The starting design is a 118-residue nanobody (VHH) modelled against a toxin from Methylococcales, with its three CDRs and part of its framework lying across a helix, a strand and nearby loops of the target.

Target: MPQYKFTGQAEGDLDAIVEYTLENWGQSQAAKYIDGLEALLENLTHAPSLGLNQDTVFKDLLSFPYAIHVVYYVETADGITVIRILHKRTDTKRHISVTQKMQ

Starting design: QVQLQESGGGLVQAGGSLRLSCAGSGRTGSILMVAWFRQAPGKEREFVSSIFLPGGSTVYRDSVKGRFTIARDNAANAVYLQMNSLKPEDTAVYYCAAFDDSTRRFYWGQGTQVTVSS

Modelled complex:
Amino acid sequence: MPQYKFTGQAEGDLDAIVEYTLENWGQSQAAKYIDGLEALLENLTHAPSLGLNQDTVFKDLLSFPYAIHVVYYVETADGITVIRILHKRTDTKRHISVTQKMQ
Amino acid sequence: QVQLQESGGGLVQAGGSLRLSCAGSGRTGSILMVAWFRQAPGKEREFVSSIFLPGGSTVYRDSVKGRFTIARDNAANAVYLQMNSLKPEDTAVYYCAAFDDSTRRFYWGQGTQVTVSS
């Protein structure tokens, strides 16, 4: 069955997004935002090619916007691996090259 | 469940304009995002633009920035894509998709053909 997985850095990104949204938007709006983000990831798992090609950052990288964030991911045999979830104004090349290492 | 219907496609000469509309019916109150995709013959479907309905944040693929505008039409319960300065490369079937937070699914329209002649 298709599934999505996070790198360690993507898990940290999600944690930071939870903290940011709780602090700035309150629990109700934060929960909606996170639930929607997780549901989006499930949909990308079934249709990875919906993402924008980001080969200029590294080969086979895809991205998909979600409000003020952008999900960066790669297709795998079992679905997708989320590499990073960055704010839409973040310098992508600086922040993604570190996650190419496993861990 | 939400149902989507695209309209506004057609044949236009290069440099012209078209306005696509994605009208929603059924349960639309939990839609978080509407996106436009397009697919040319023999190519993969590609993202064009999106609007996140809370707050109105918009995103565009680079090749359409400055030419296309996505916006919500509050009166019509619809999202439109205004396409200006059209190029032959924009020729495709255009699909709208709505992301429903309550069902956790994308719902897709049937598509509308856009053909740009040189």

Numbering runs sequentially along each chain, not by an antibody scheme. Nothing here is measured in a lab: the structures are predicted, and each effect is called from how a model rates the interface.

The binder's M33, F37, F47 and W108 cover a hydrophobic patch made of target L50, L52, F64 and P65. In CDR2, F52, S57 and V59 follow target P65 to A67, and S57 also hydrogen bonds to target K88. In CDR3, F99 and F106 rest against the target helix around L40, while R104 forms a salt bridge with target E42. Each variant is made from the best design so far, which I call the reference, and substitutions are always in the binder.

With R104K, the predicted affinity of the binder for the target falls. The arginine lies across target A39, pairs with E42 and makes a backbone hydrogen bond to N43, whereas the lysine variant cannot be placed reliably. Since the charge is conserved, the reach or hydrogen-bonding geometry of the guanidinium group probably matters.

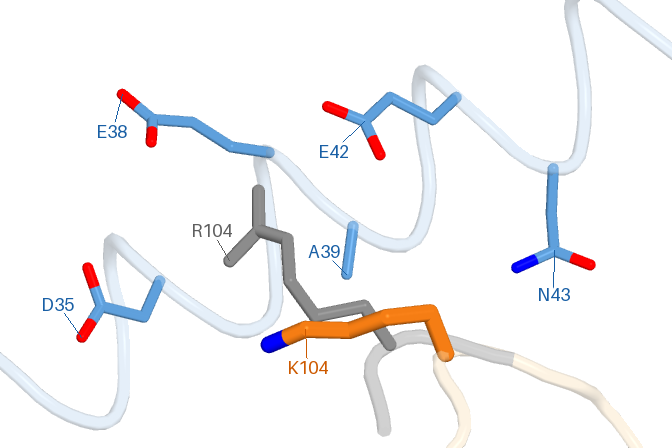
R104K near target D35, A39, E42 and N43, with the old side chain gray, the new one orange and target residues blue. In every panel, a dashed line is a polar contact in that particular model; the text goes by what most predictions agree on, which may be fewer bonds.

The S50I/F106L variant is predicted to lose affinity. Binder S50 in CDR2 only grazes target P65, while binder F106 sits against target L40, N43 and F64. With one enlarged and the other trimmed, the binding mode becomes uncertain, and this variant alone cannot say which is responsible.

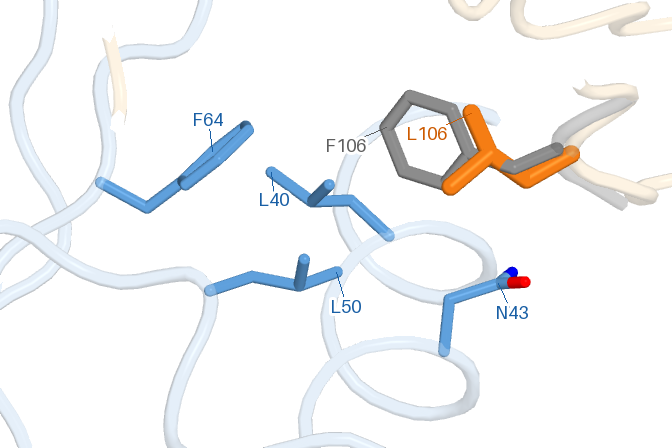
F106L, laid onto the earlier design's pose, with target L40, N43, L50 and F64.

F106L on its own is compared with the reference, and its modelled binding is judged better. The leucine gives up target L40 but stays on F64, and the position gains a backbone hydrogen bond to target N43. Nearby, binder M33 moves from target F64 to Y66, binder F37 trades target L50 for L52 and P65, and binder F47 leaves target L52. The smaller side chain seems to let this face settle differently. F106L is carried forward, and S50I looks like the liability in the previous pair.

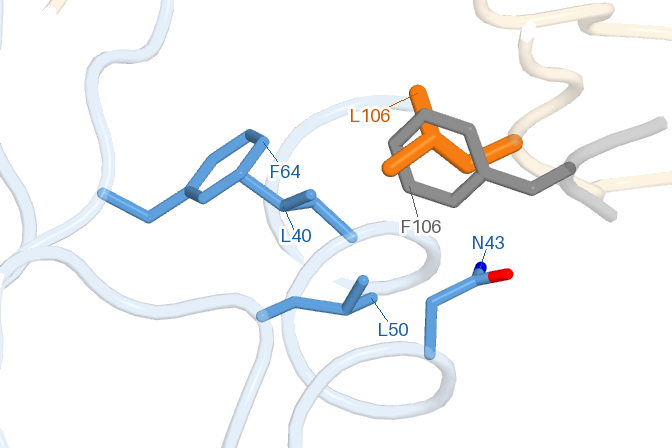
F106L beside target L40, N43, L50 and F64.

Against the target, the D101P variant is expected to perform worse than the reference. Binder D101 in CDR3 sits close to target D35, and proline removes that pairing of like charges, yet no dependable complex emerges. Proline restricts the backbone, and the aspartate may also help shape the loop.

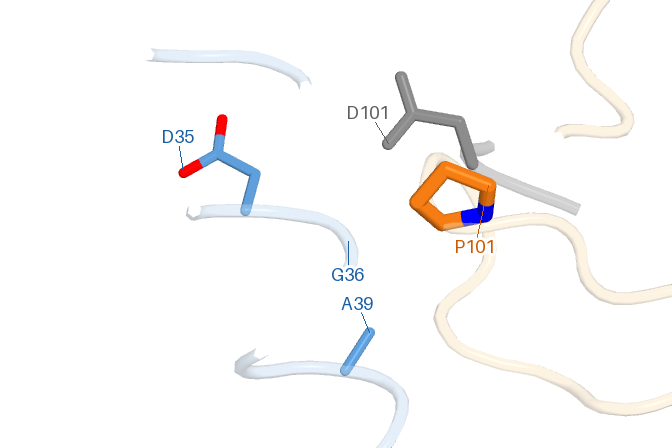
D101P with target D35, G36 and A39.

With R104L, computed affinity falls sharply. In the current reference the arginine bridges both D35 and E42 of the target, besides contacting A39 and N43. Leucine can pair with neither acid, and the binder's placement becomes unreliable. Taken with R104K, this suggests the acidic side of the helix favors arginine in particular.

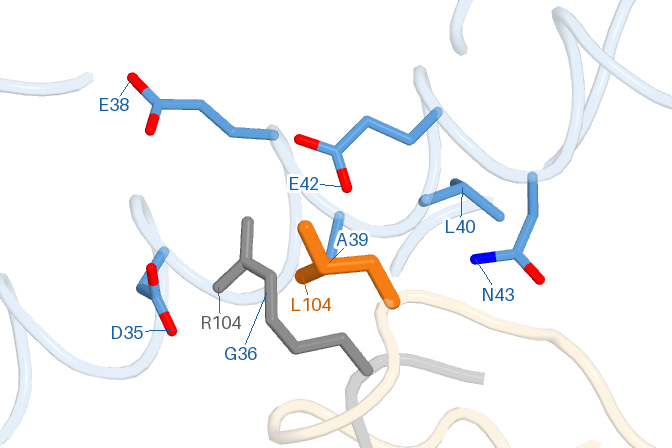
R104L, laid onto the earlier design's pose, near target D35, A39, E42 and N43.

The P54E/G55L variant loses predicted affinity. At this end of CDR2, P54 makes a backbone hydrogen bond to target Q29, which binder G55 just brushes. Replacing a proline and a glycine together could reshape the loop, but the variant's structure is too uncertain to show that or to separate the two effects.

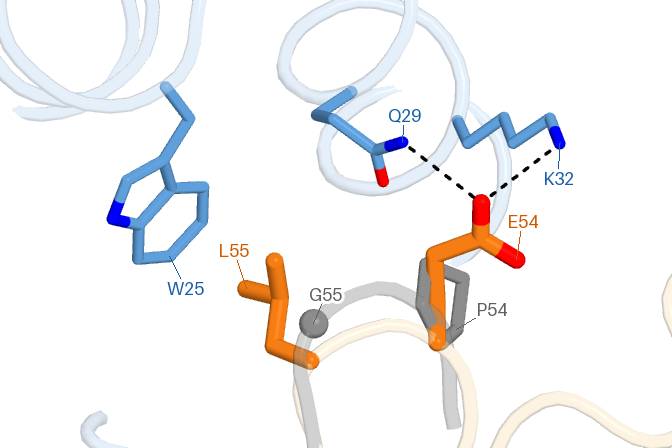
P54E/G55L with target W25, Q29 and K32.

When S50K is set against the reference, its modelled binding is judged far worse. The serine makes only marginal contact with target A67, and the lysine variant finds no convincing position. A long, charged side chain probably has neither room nor a charged partner here.

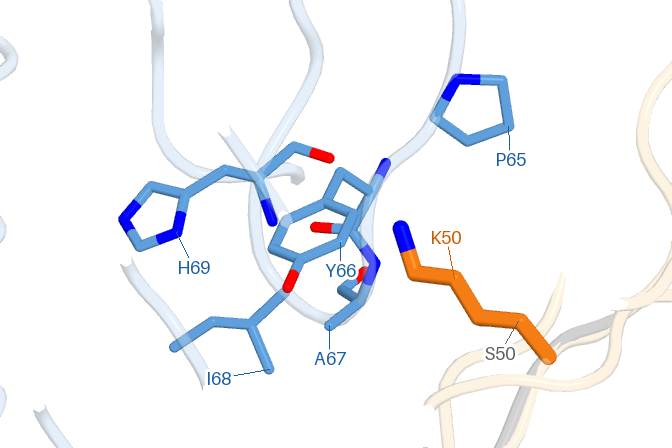
S50K, laid onto the earlier design's pose, alongside target P65 to H69.

The F52E/G55F variant is expected to perform far worse than the reference. Binder F52 lies against target Y33 and A67, binder G55 skims target Q29, and the variant has no trustworthy docking. Putting a carboxylate into an aromatic contact is a plausible cause, though the new ring at binder position 55 may contribute.

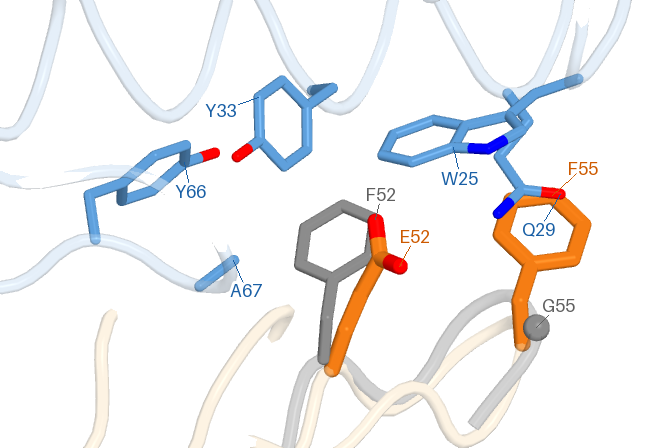
F52E/G55F, laid onto the earlier design's pose, with target W25, Q29, Y33, Y66 and A67.

With M33F/F99W, predicted affinity drops steeply. Binder M33 touches target Y66, and binder F99 covers G36, A39 and L40 on the target helix. Both substitutions add bulk in the middle of the interface, so crowding is a reasonable guess, but the complex is too poorly defined to confirm it.

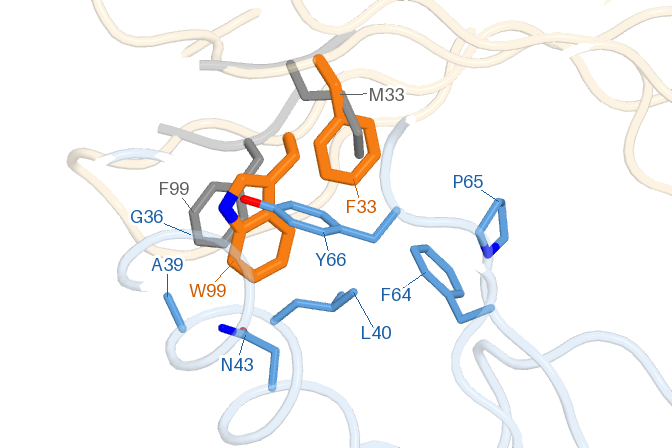
M33F/F99W among target G36, A39, L40, F64 and Y66.

The S50V/P54S variant is predicted to lose a great deal of affinity. The reference has a light touch from binder S50 to target A67 and a backbone hydrogen bond from binder P54 to target Q29, while the variant cannot be positioned with confidence. A branched side chain at 50, a looser loop at 54, or both could be responsible.

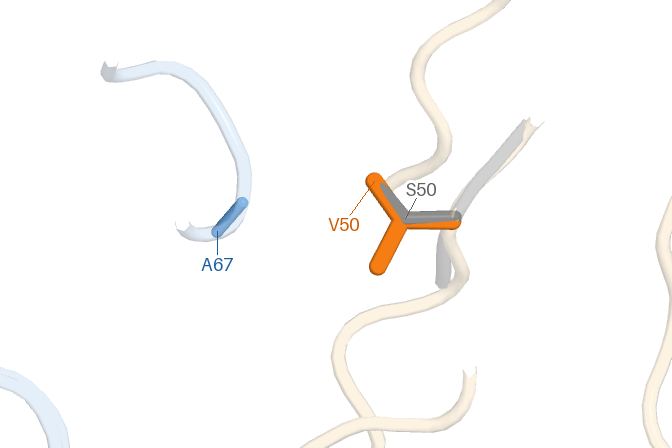
S50V, laid onto the earlier design's pose, next to target A67.

S57I is compared with the reference, and its modelled binding is judged far better. In the reference this CDR2 serine only grazes target I68, whereas isoleucine reaches target W25. Binder P54 also gains contact with target K32, and binder V59 with target A67. Covering a tryptophan with an aliphatic side chain likely extends the hydrophobic interface. The reference is now S57I/F106L.

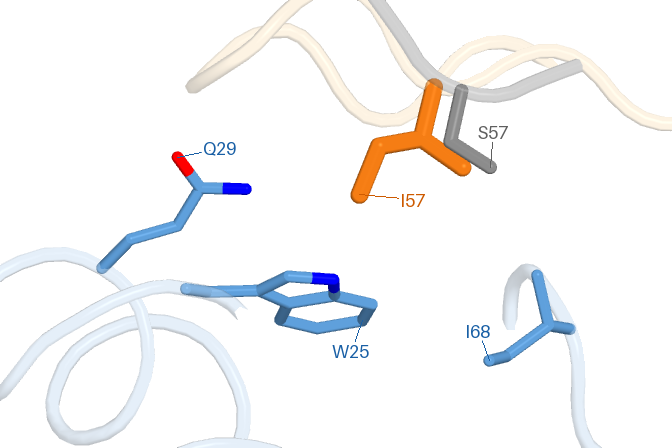
S57I with target W25, Q29 and I68.

Against the target, the D101F variant is expected to perform far worse than the reference. The like-charge approach to target D35 goes, but the ring scarcely reaches target K32. Binder L32 picks up target Y66, while the contacts just gained by binder P54 and V59 disappear. With two different replacements faring badly, the aspartate may be supporting the conformation of CDR3.

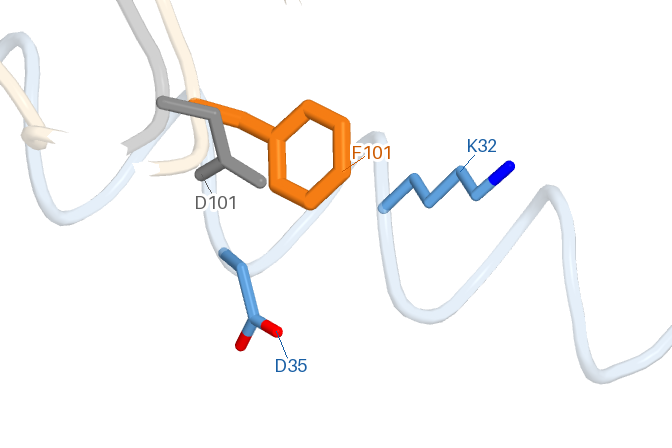
D101F near target K32 and D35.

With the reversion L106F, computed affinity falls. The ring again meets target L40, N43 and F64, but the backbone hydrogen bond to N43 is lost and the binder shifts. Its M33, F37 and F47 return to target F64, L50 and L52 respectively, at the cost of M33 and F37 contacts along target P65 to A67. This supports the idea that the size of binder residue 106 sets how the whole face seats.

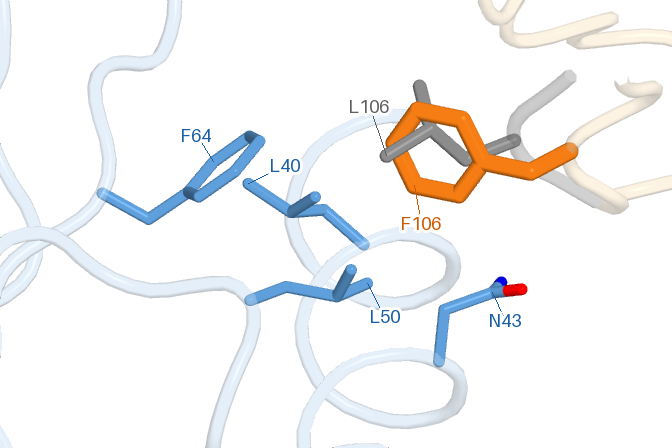
L106F beside target L40, N43, L50 and F64.

The F52L/L106I variant loses much of its predicted affinity. Leucine at 52 still meets target Y33 and A67, and isoleucine at 106 touches target N43 and F64 but lacks the backbone hydrogen bond. Binder P54 also comes off target K32, and binder F99 off target G36. These modest changes don't fully explain so large a drop, and neither substitution is tested alone.

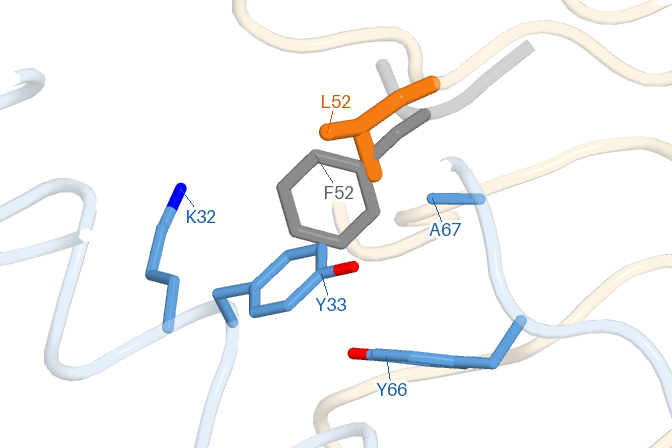
F52L with target K32, Y33, Y66 and A67.

When F52R is set against the reference, its modelled binding is judged far worse. A flexible, charged side chain replaces the ring lying on target Y33 and A67, and no reliable arrangement results. Every variant lacking binder F52 has done badly, which suggests this site prefers a large, flat, nonpolar group.

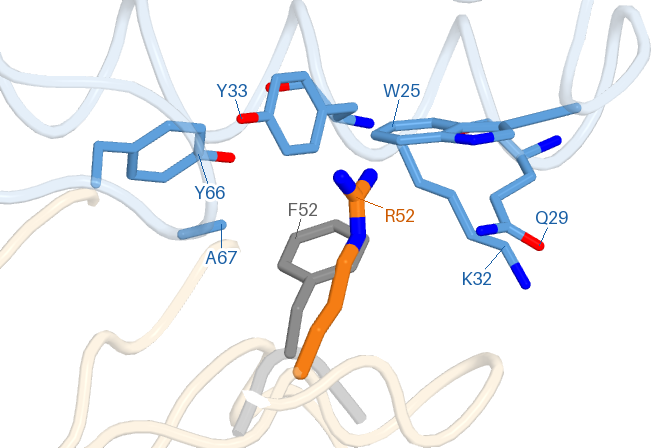
F52R, laid onto the earlier design's pose, near target K32, Y33, Y66 and A67.

The G55L/F99L variant is expected to perform far better than the reference. Where glycine hardly reached target Q29, binder L55 rests on both Q29 and W25, joining binder I57 on the tryptophan. Binder L99 keeps target G36 and L40 and exchanges A39 for Y66. In the framework, R45 gains a hydrogen bond to the backbone of target G51. Binder M33 and V59 lose target A67, and binder R104 loses its salt bridge to target D35.

Fuller coverage of the tryptophan and an easier fit in the center are both plausible reasons, and the credit cannot be divided. Both substitutions are carried forward. In hindsight, P54E is the likelier problem in P54E/G55L, although the background differed.

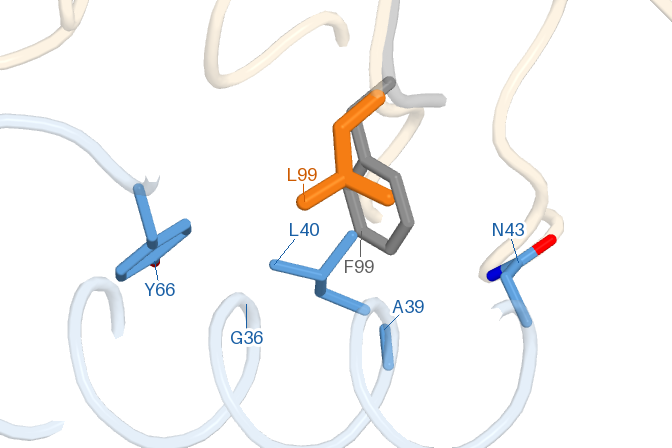
F99L with target G36, A39, L40, N43 and Y66.

With S50F, predicted affinity falls. Unlike the serine, which just skims target A67, the ring contacts P65, Y66 and A67. However, binder M33 loses target Y66, and binder L99 slips from target L40 to A39. The added bulk appears to displace useful neighbors, consistent with the poor showing of every variant that enlarges this position.

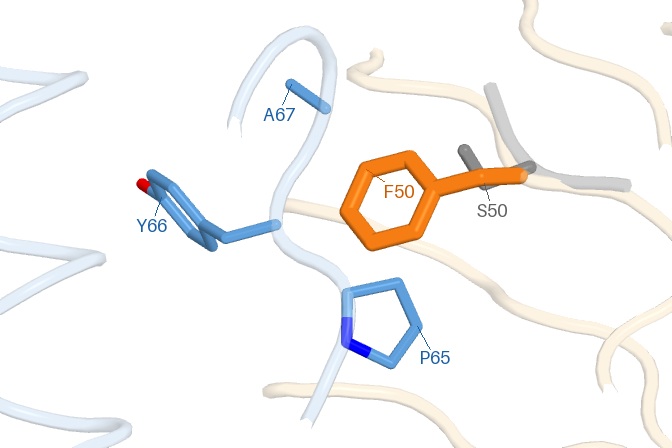
S50F alongside target P65, Y66 and A67.

The L99W variant is predicted to lose affinity. Tryptophan keeps target G36 and L40 and adds A39 and N43, but gives up Y66. Binder M33 and V59 regain target A67, while binder F52 loses it, and binder F37 and R45 lose their contacts with target L52 and G51 respectively. A large central residue probably props the outer parts of the interface apart.

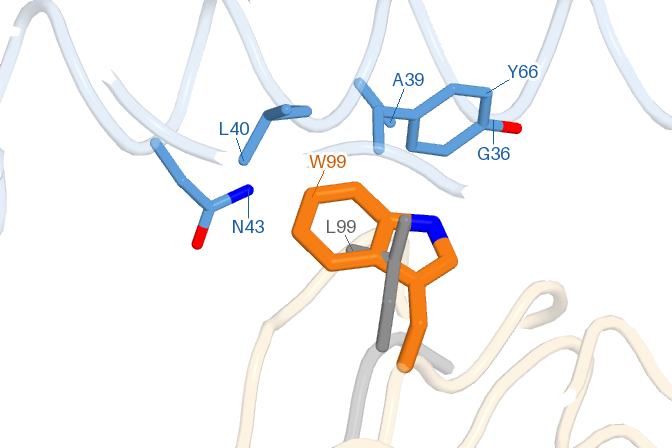
L99W with target G36, A39, L40, N43 and Y66.

The best design overall is G55L/S57I/F99L/F106L, which has a confidently modelled interface and is predicted to bind far better than the start.

Final design: QVQLQESGGGLVQAGGSLRLSCAGSGRTGSILMVAWFRQAPGKEREFVSSIFLPLGITVYRDSVKGRFTIARDNAANAVYLQMNSLKPEDTAVYYCAALDDSTRRLYWGQGTQVTVSS

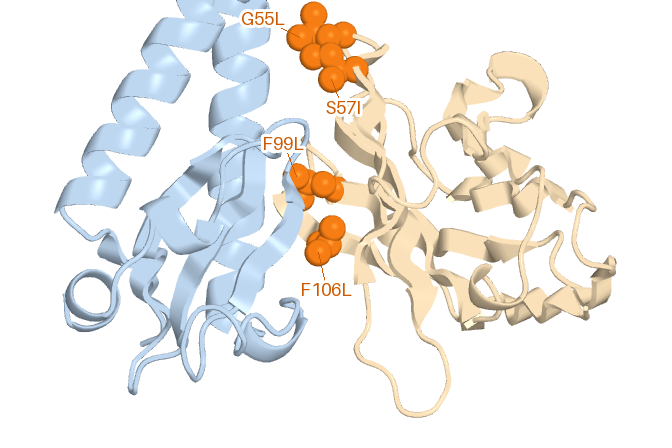
The final complex, with the target pale blue, the binder pale orange and the side chains that differ from the start as orange spheres.

For this target, the predictions favor medium-sized aliphatic side chains in the center and added hydrophobic coverage at the CDR2 edge. That means leucine at binder positions 99 and 106, facing target L40, Y66 and F64 and allowing the backbone hydrogen bond to N43, with leucine at 55 and isoleucine at 57 over target W25. The gains at binder positions 57 and 106 are isolated, while those at 55 and 99 come as a pair.

They also favor keeping binder F52 on target Y33 and A67, and binder R104 paired with target E42. The binder framework completes the modelled interface, with F37, R45, F47 and W108 on the target's hydrophobic patch and D62 paired with target R89, though no variant tests those positions. The changes to avoid in the binder are enlarging S50, putting charge at 52, placing tryptophan at 99 or phenylalanine at 106, and replacing D101 merely because it sits near another acid. Binder P54 is probably best kept too, although it is only ever changed in pairs.